Nanobody design against a tautomerase cis-CaaD-like domain-containing protein from Mycobacteriales

Target sequence, possibly a single domain of the protein: MPFYQCLVPAGSLSVDTRAALAEAITDVHSTVTGAPRGFVNVLFVEYDPAAYFTAGKPNACSVINGNIRAGRDRETRARLLTELSRSWLSITGQDARSLLIGLNDVDPTSIMEAGLIMPAPGEEAEWLERNRHVLGELLCSQ

Starting nanobody, numbered sequentially like the target: DVQLQASGGGSVQAGGSLRLSCVASQNLDELVNMGWYRQVPGSQRERVALILGGDIFLAGSVEGRFTISRDNAKNSIYLQMNNLKPEDSAVYYCRAIDKKLYWGQGTQVTVSS

Predicted complex (target, then binder):
């Protein structure tokens, strides 16, 4: 965790561009929040361009649905939104009106990753140390 | 396509300094997430320094010792490495993102104790 779902019109992004966006999202999240890169998940989901509507009219857009651990302050969330948008628009060349980003706060104790329930806010360092062997293997696992 | 040319590696004694350079084939303002990564054989590349949205981020292991900078007139980013330690020995790569991910060729840094 975090988990970023990038809903994009089918055919709008090449494989290389998706890889670049995944790296950019990972850079943004890890640098802004301090989270280890190995916990940043990015999924691209292609959708039929005819299936997206704005104001009741067809309007295919890119959507970043970011699920992040709760406990980030307003400034951190604003910084994530700003840097995600900047990176996405620069890489894709899309217009800002064609990008929607939402961040959802998720209670860390409602998250399981690698068979481990995530720690409450402020318990991260001790939790990482207790689970180092499992998490080290996960981060090295390809 | 973006071309990145990394240089400035070499061998130094512990406590020494090196300055790495990376020249981009296009204006740096057209690139995002420019930075330096390093890799020891058998390990994953690790982030050393990153320029993100005008801000600078350094890995904790190099904070206070390394500095990243840019020179738009020369289309270059630099990594100033001071107080080098043997654990800093690695191949160093510059990286930037445009429409896709671009890596420079590595430059070897070797720090002897």
């Amino acid at each position: 965790m975090p988990f970023y779902q990038c809903l994009v019109p089918a055919g709008s992004l090449s494989v290389d561009t998706r890889a670049a966006l995944a790296e950019a999202i990972t850079d943004v999240h890890s640098t802004v929040t301090g989270a280890p890169r190995g916990f940043v998940n990015v999924l691209f989901v292609e959708y039929d361009p005819a299936a997206y509507f704005t104001a009741g009219k067809p309007n295919a857009c890119s959507v970043i649905n970011g699920n992040i651990r709760a406990g980030r302050d307003r400034e951190t969330r604003a910084r994530l939104l700003t840097e995600l948008s900047r990176s996405w628009l620069s890489i894709t060349g899309q217009d800002a009106r064609s990008l929607l980003i939402g961040l959802n706060d998720v209670d860390p104790t409602s998250i399981m990753e690698a068979g481990l329930i995530m720690p409450a806010p402020g318990e991260e360092a001790e939790w990482l140390e207790r689970n180092r062997h499992v998490l080290g293997e996960l981060l090295c696992s390809q | 396509d973006v071309q990145l040319q990394a240089s400035g590696g070499g061998s130094v004694q512990a406590g020494g300094s090196l300055r790495l350079s990376c020249v981009a084939s296009q204006n740096l303002d057209e690139l995002v997430n420019m930075g330096w990564y390093r890799q020891v054989p058998g390990s994953q590349r690790e982030r050393v320094a990153l320029i993100l949205g005008g801000d600078i981020f350094l890995a904790g292991s190099v904070e206070g010792r390394f500095t990243i900078s840019r020179d738009n007139a020369k289309n270059s980013i630099y990594l100033q490495m001071n107080n080098l330690k043997p654990e800093d020995s690695a191949v160093y790569y510059c990286r930037a993102i445009d429409k896709k991910l671009y890596w420079g060729q590595g430059t070897q840094v070797t720090v002897s104790s």

All structures and outcomes here are computed rather than measured, and real binding may differ.

1. The first mutant is L50I/L52A/F57V, in CDR2, where the original side chains rest against target D27, V28 and T31, respectively. Versus the starting design, it is predicted to bind worse, and it is dropped. It cannot be placed reliably on the target, so its contacts are unknown. Shrinking two hydrophobic side chains may leave this helix poorly covered, but no single replacement can be blamed.

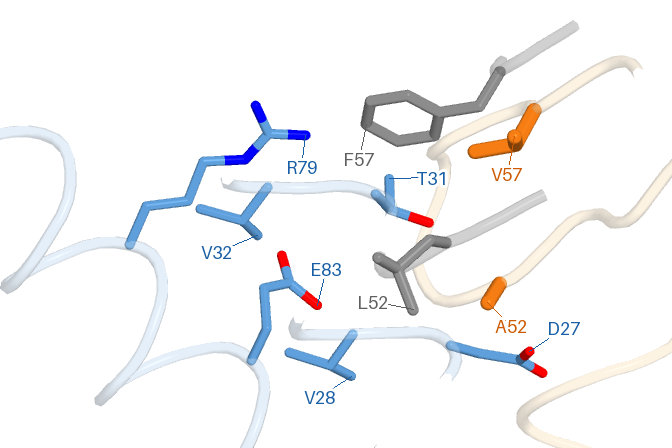
L52A and F57V near target D27, V28 and T31, with old side chains in gray, new ones in orange and target residues in blue. These views use one predicted model apiece and draw its polar contacts as dashes; the text goes by what most predictions agree on, which may be fewer bonds.

2. L50V shortens the CDR2 leucine that lies against target D27. Introduced into the binder, it gives a lower predicted affinity, so L50 stays. Valine makes no consistent contact with the target, probably because it is too short to reach.

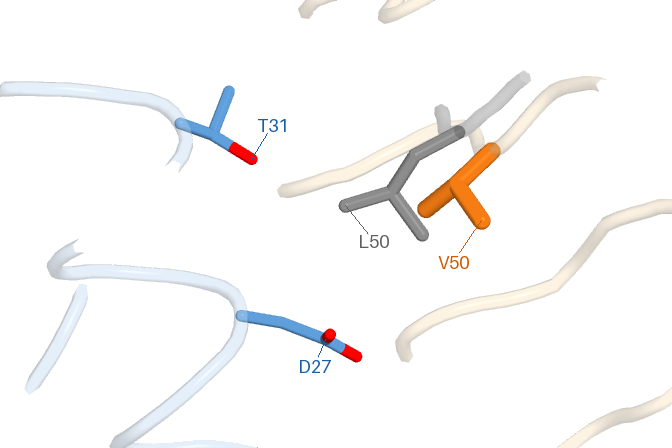
L50V beside target D27 and T31.

3. D55Q/F57Y changes two CDR2 residues: D55 forms a salt bridge with target R79, and F57 leans on target T31. The expected outcome for binding is essentially no change, and the starting design remains the current lead. Both new side chains hydrogen-bond to target R79, Y57 still meets target T31, and binder V32 picks up target S87. The neutral hydrogen bonds may roughly repay the lost charge pair.

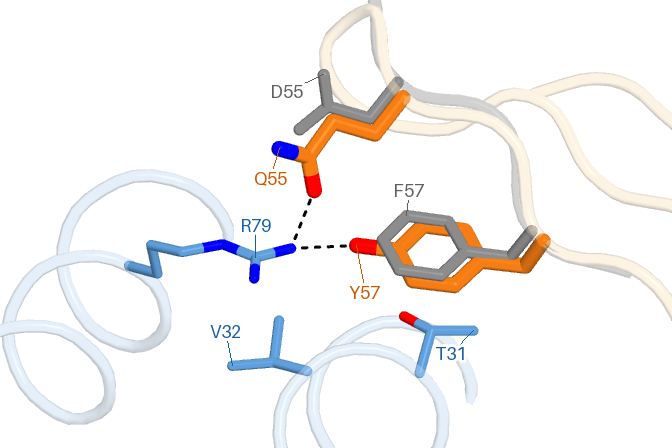
D55Q and F57Y with target T31, V32 and R79.

4. L50P/F57Y/I97V alters the CDR2 contacts with target D27 and T31, along with a CDR3 isoleucine nestled among target A20, E23, A24 and I91. With this mutant, modelled binding gets far worse, and it is discarded. No dependable bound arrangement emerges. Since F57Y is tolerated in mutant 3, suspicion falls on proline, which can disrupt a β-strand, and on the smaller valine, though their effects are not separated.

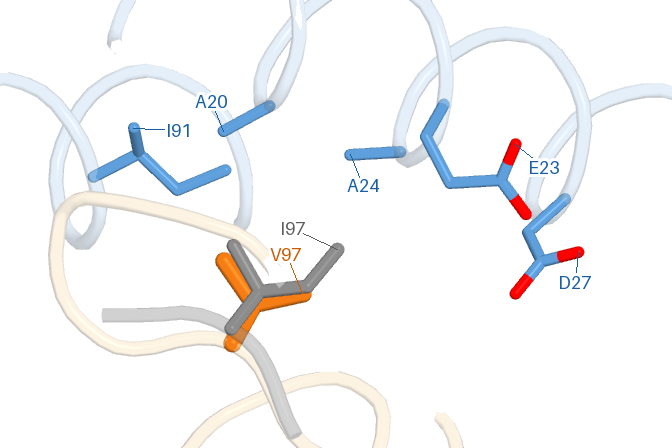
I97V among target A20, E23, A24, D27 and I91.

5. D98G removes a CDR3 side chain that only grazes target I91. The predicted interaction gains greatly in strength, and this mutant becomes the current lead. G98 merely brushes target A20 and I91. Binder Y37 and R47 lose their hydrogen bonds to target D27 and S30, respectively, and binder L50 eases away from target D27. These contacts do not explain the gain. Glycine may let the loop bend more favorably, or removing a negative charge may help near an acidic helix.

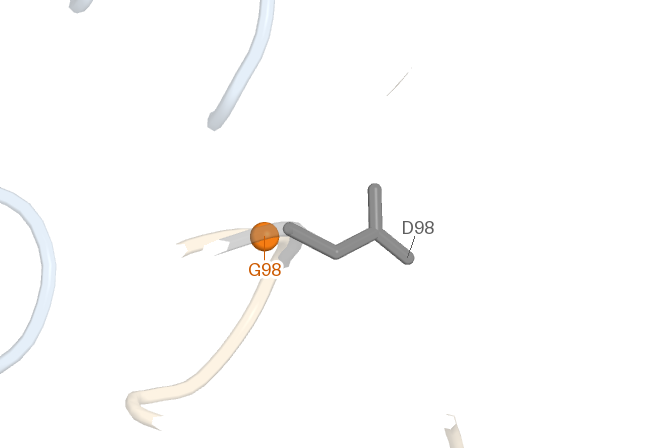
D98G, with no target residue close enough to be drawn.

6. V32A/D55M/L101I spans all three CDRs: binder V32 touches target I91, D55 pairs with target R79, and L101 rests on target E23. Versus the current lead, the mutant is predicted to bind better, and all three replacements are carried forward. M55 lies across target V28, T31, V32, R79 and E83, A32 shifts to target R86, and I101 meets target A20 and E23. The backbones of binder E30 and G54 gain hydrogen bonds to target S90 and E83, respectively. Binder R47 trades its salt bridge with target D27 for packing against target R37, while binder N33 and L52 lose some packing. Flexible methionine covering a partly hydrophobic patch is a plausible source of the gain, but it is never tested alone.

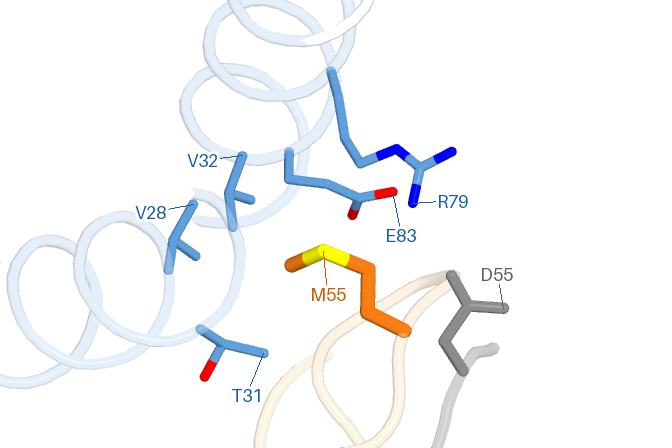
D55M with target V28, T31, V32, R79 and E83.

7. L31A/G98N/I101Y changes CDR1 L31, which skims target S90, and CDR3 G98 and I101, the former just reaching target A20 and I91, the latter set against target A20 and E23. Introduced together, the replacements severely compromise predicted affinity, and none is kept. The mutant has no trustworthy placement. Asparagine may restrict a loop that benefits from glycine, or tyrosine may be too bulky beside the helix.

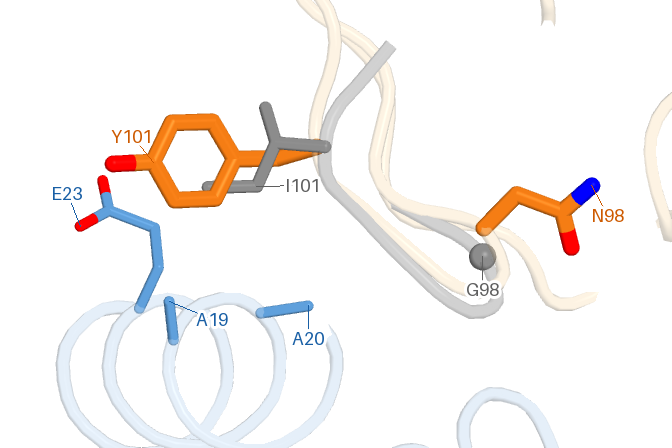
G98N and I101Y with target A19, A20 and E23.

8. L31A/L50A/R95V replaces two leucines in marginal contact with target S90 and D27, and the CDR3 arginine that forms salt bridges with target E23 and D27. The computed outcome for binding is a steep decline, so the current lead stands. The new contacts cannot be read with confidence. Valine cannot pair with those acidic residues, which is a likely cause, although the alanines may contribute.

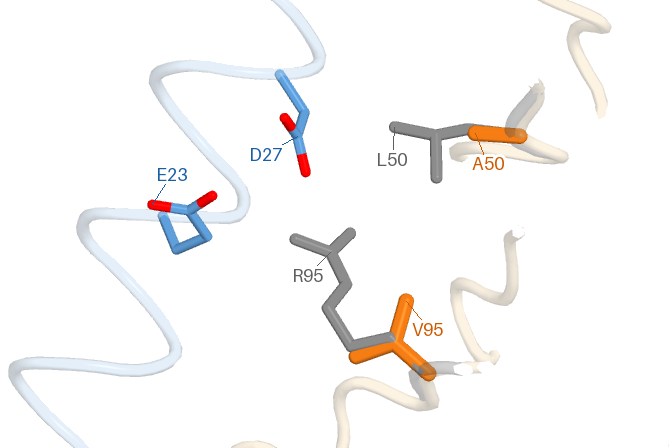
R95V and L50A near target E23 and D27, with the mutant laid onto the earlier design's pose.

9. N33W/I56N/F57Y replaces a CDR1 asparagine hydrogen-bonded to target D27 and two CDR2 residues that now scarcely reach target T31. Here, predicted binding gets worse, and the mutant is set aside. W33 spreads over target A24, D27, V28 and T31, while N56 and Y57 remain peripheral. Binder L50 takes over from L52 against target D27, and binder E30 loses its hydrogen bond to target S90. The large ring may cost a useful polar contact and displace its neighbors, though I56N could also matter.

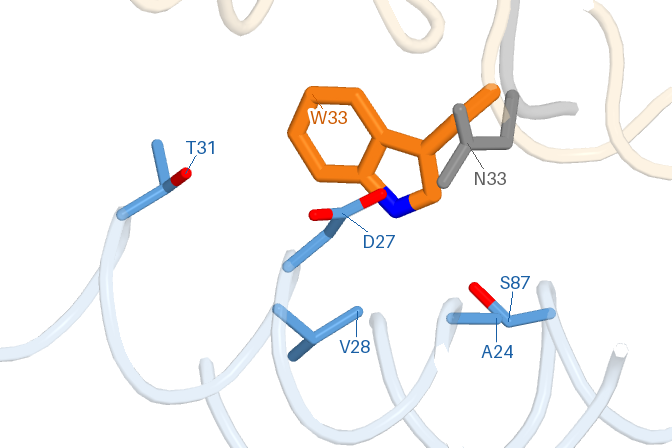
N33W with target A24, D27, V28, T31 and S87.

10. E30L/F57W changes a CDR1 residue whose backbone hydrogen-bonds to target S90, and the CDR2 ring at the edge of target T31. The modelled interaction keeps about the strength of the current lead, which is retained. W57 settles against target T31 and binder N33 gains contact with target A24, but the backbone hydrogen bonds from binder positions 30 and 54 disappear. The gains and losses appear to cancel.

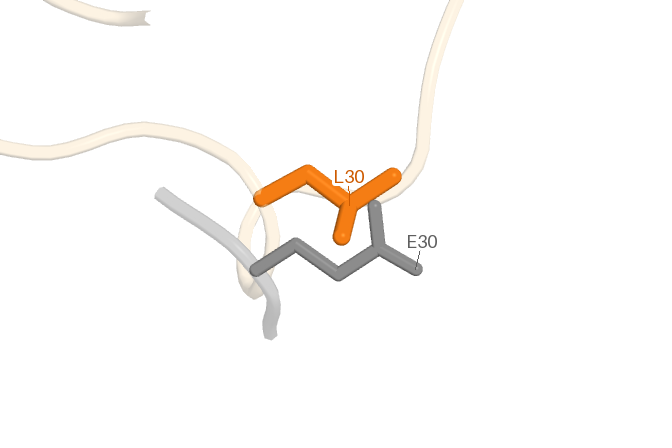
E30L, with no target residue near enough to appear.

11. L52P replaces the CDR2 leucine lying over target D27 and T31. Versus the current lead, it is expected to bind worse, so L52 stays. Proline holds target T31 but loses D27, and in CDR1 the backbone hydrogen bond to target S90 passes from E30 to D29. Its compact ring probably covers less of the helix and may distort CDR2.

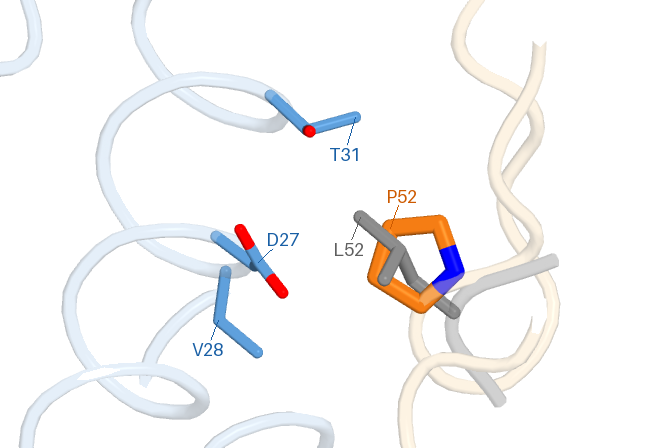
L52P beside target D27, V28 and T31.

12. K99R changes a CDR3 lysine whose backbone hydrogen-bonds to target T17. Introduced alone, it leaves predicted affinity about the same, and the current lead is unchanged. R99 keeps that bond and adds another between its backbone and that of target T17. Both use the binder's main chain, which may be why the side chain matters little in this mutant.

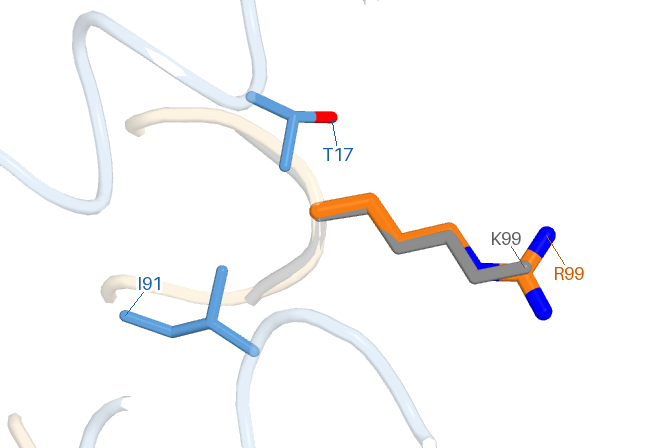
K99R with target T17 and I91.

13. L52I moves the branch point of the CDR2 side chain covering target D27 and T31. The predicted outcome for binding is no appreciable change, and leucine is retained. I52 keeps both contacts and adds target V28, while binder E30 loses its hydrogen bond to target S90. Taken with L52P, this suggests that either full-sized aliphatic side chain serves here.

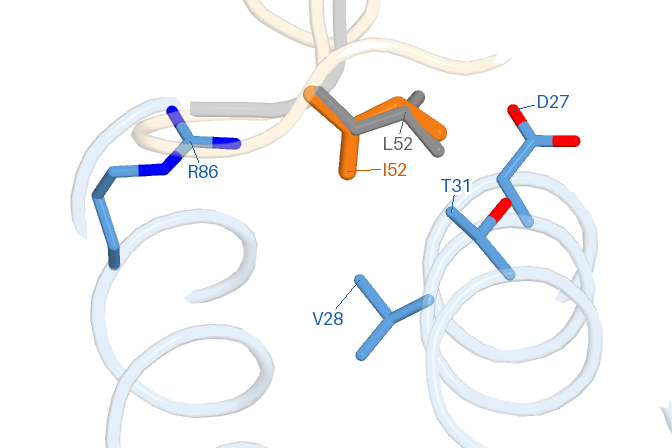
L52I with target D27, V28, T31 and R86.

14. I97L/K99R changes two CDR3 residues: I97 sits among target A20, E23, A24 and I91, and K99 bonds through its backbone to target T17. With this pair, predicted binding gets better, and the mutant becomes the current lead. L97 gives up target A20 but keeps the rest. R99 holds target T17, packs against target T92 and hydrogen-bonds to the backbones of target I91 and T92. Binder I101 moves from target E23 to A19. Since K99R alone is neutral, leucine either helps directly or positions the arginine to reach the helix end, where exposed carbonyls would suit it.

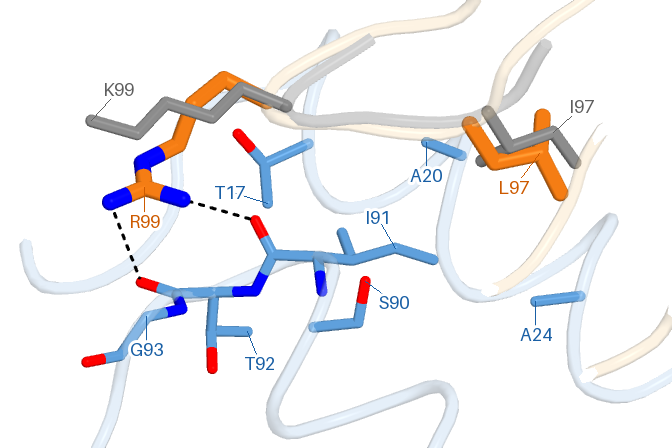
I97L and K99R with target T17, A20, A24, I91 and T92.

15. N33L replaces the CDR1 asparagine, which in the current lead hydrogen-bonds to target S87. The computed interaction loses strength, so N33 stays. L33 contacts target A24, D27 and V28, but binder L52 loses target D27 and binder M55 loses target E83. As with tryptophan, a larger hydrophobic residue seems to sacrifice a hydrogen bond and disturb nearby packing.

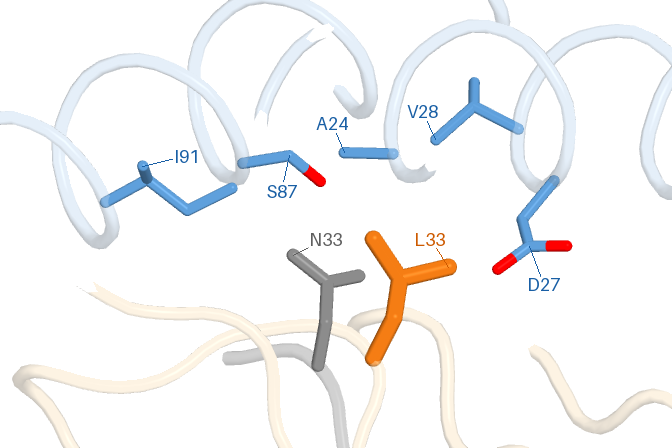
N33L with target A24, D27, V28, S87 and I91.

The best design overall is mutant 14, which carries V32A/D55M/I97L/D98G/K99R/L101I and is predicted to bind far better than the starting nanobody.

Final sequence: DVQLQASGGGSVQAGGSLRLSCVASQNLDELANMGWYRQVPGSQRERVALILGGMIFLAGSVEGRFTISRDNAKNSIYLQMNNLKPEDSAVYYCRALGRKIYWGQGTQVTVSS

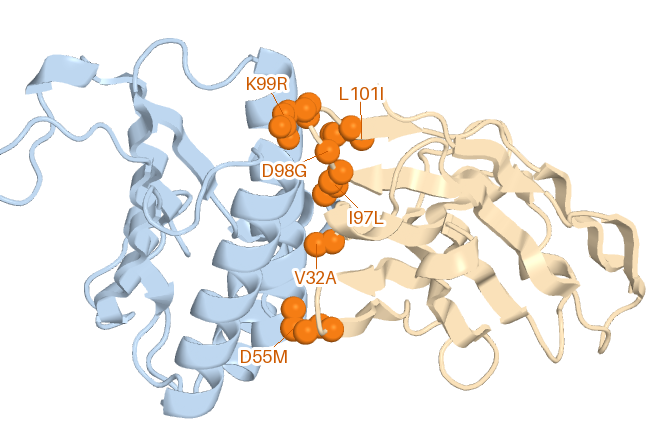
The final complex, with the target in pale blue, the binder in pale orange and side chains that differ from the start as orange spheres.

The predictions favor a binder that combines aliphatic packing across the target's helices with a positive charge, R95, facing target E23 and D27. Elsewhere in CDR3 they favor glycine at 98, the only replacement to give a large gain alone, and leucine at 97 together with arginine at 99, reaching target I91 and T92. Binder K100 and I101 extend the contact over target D16, A19 and A20.

In CDR2, they favor leucine or isoleucine at 52, over target D27 and T31, and methionine at 55, on the patch around target V28, V32 and R79, although methionine's benefit is seen only alongside binder A32 and I101. In CDR1, small, polar asparagine is preferred at 33. Binder position 57 appears to accept different aromatic rings, and position 30 tolerates leucine in the one combination tried.

The predictions argue against shortening binder L50, placing proline at 52 or putting a large hydrophobic residue at 33, even when it adds contacts. Removing R95, replacing G98 and enlarging I101 also look risky, though that evidence comes only from combined replacements.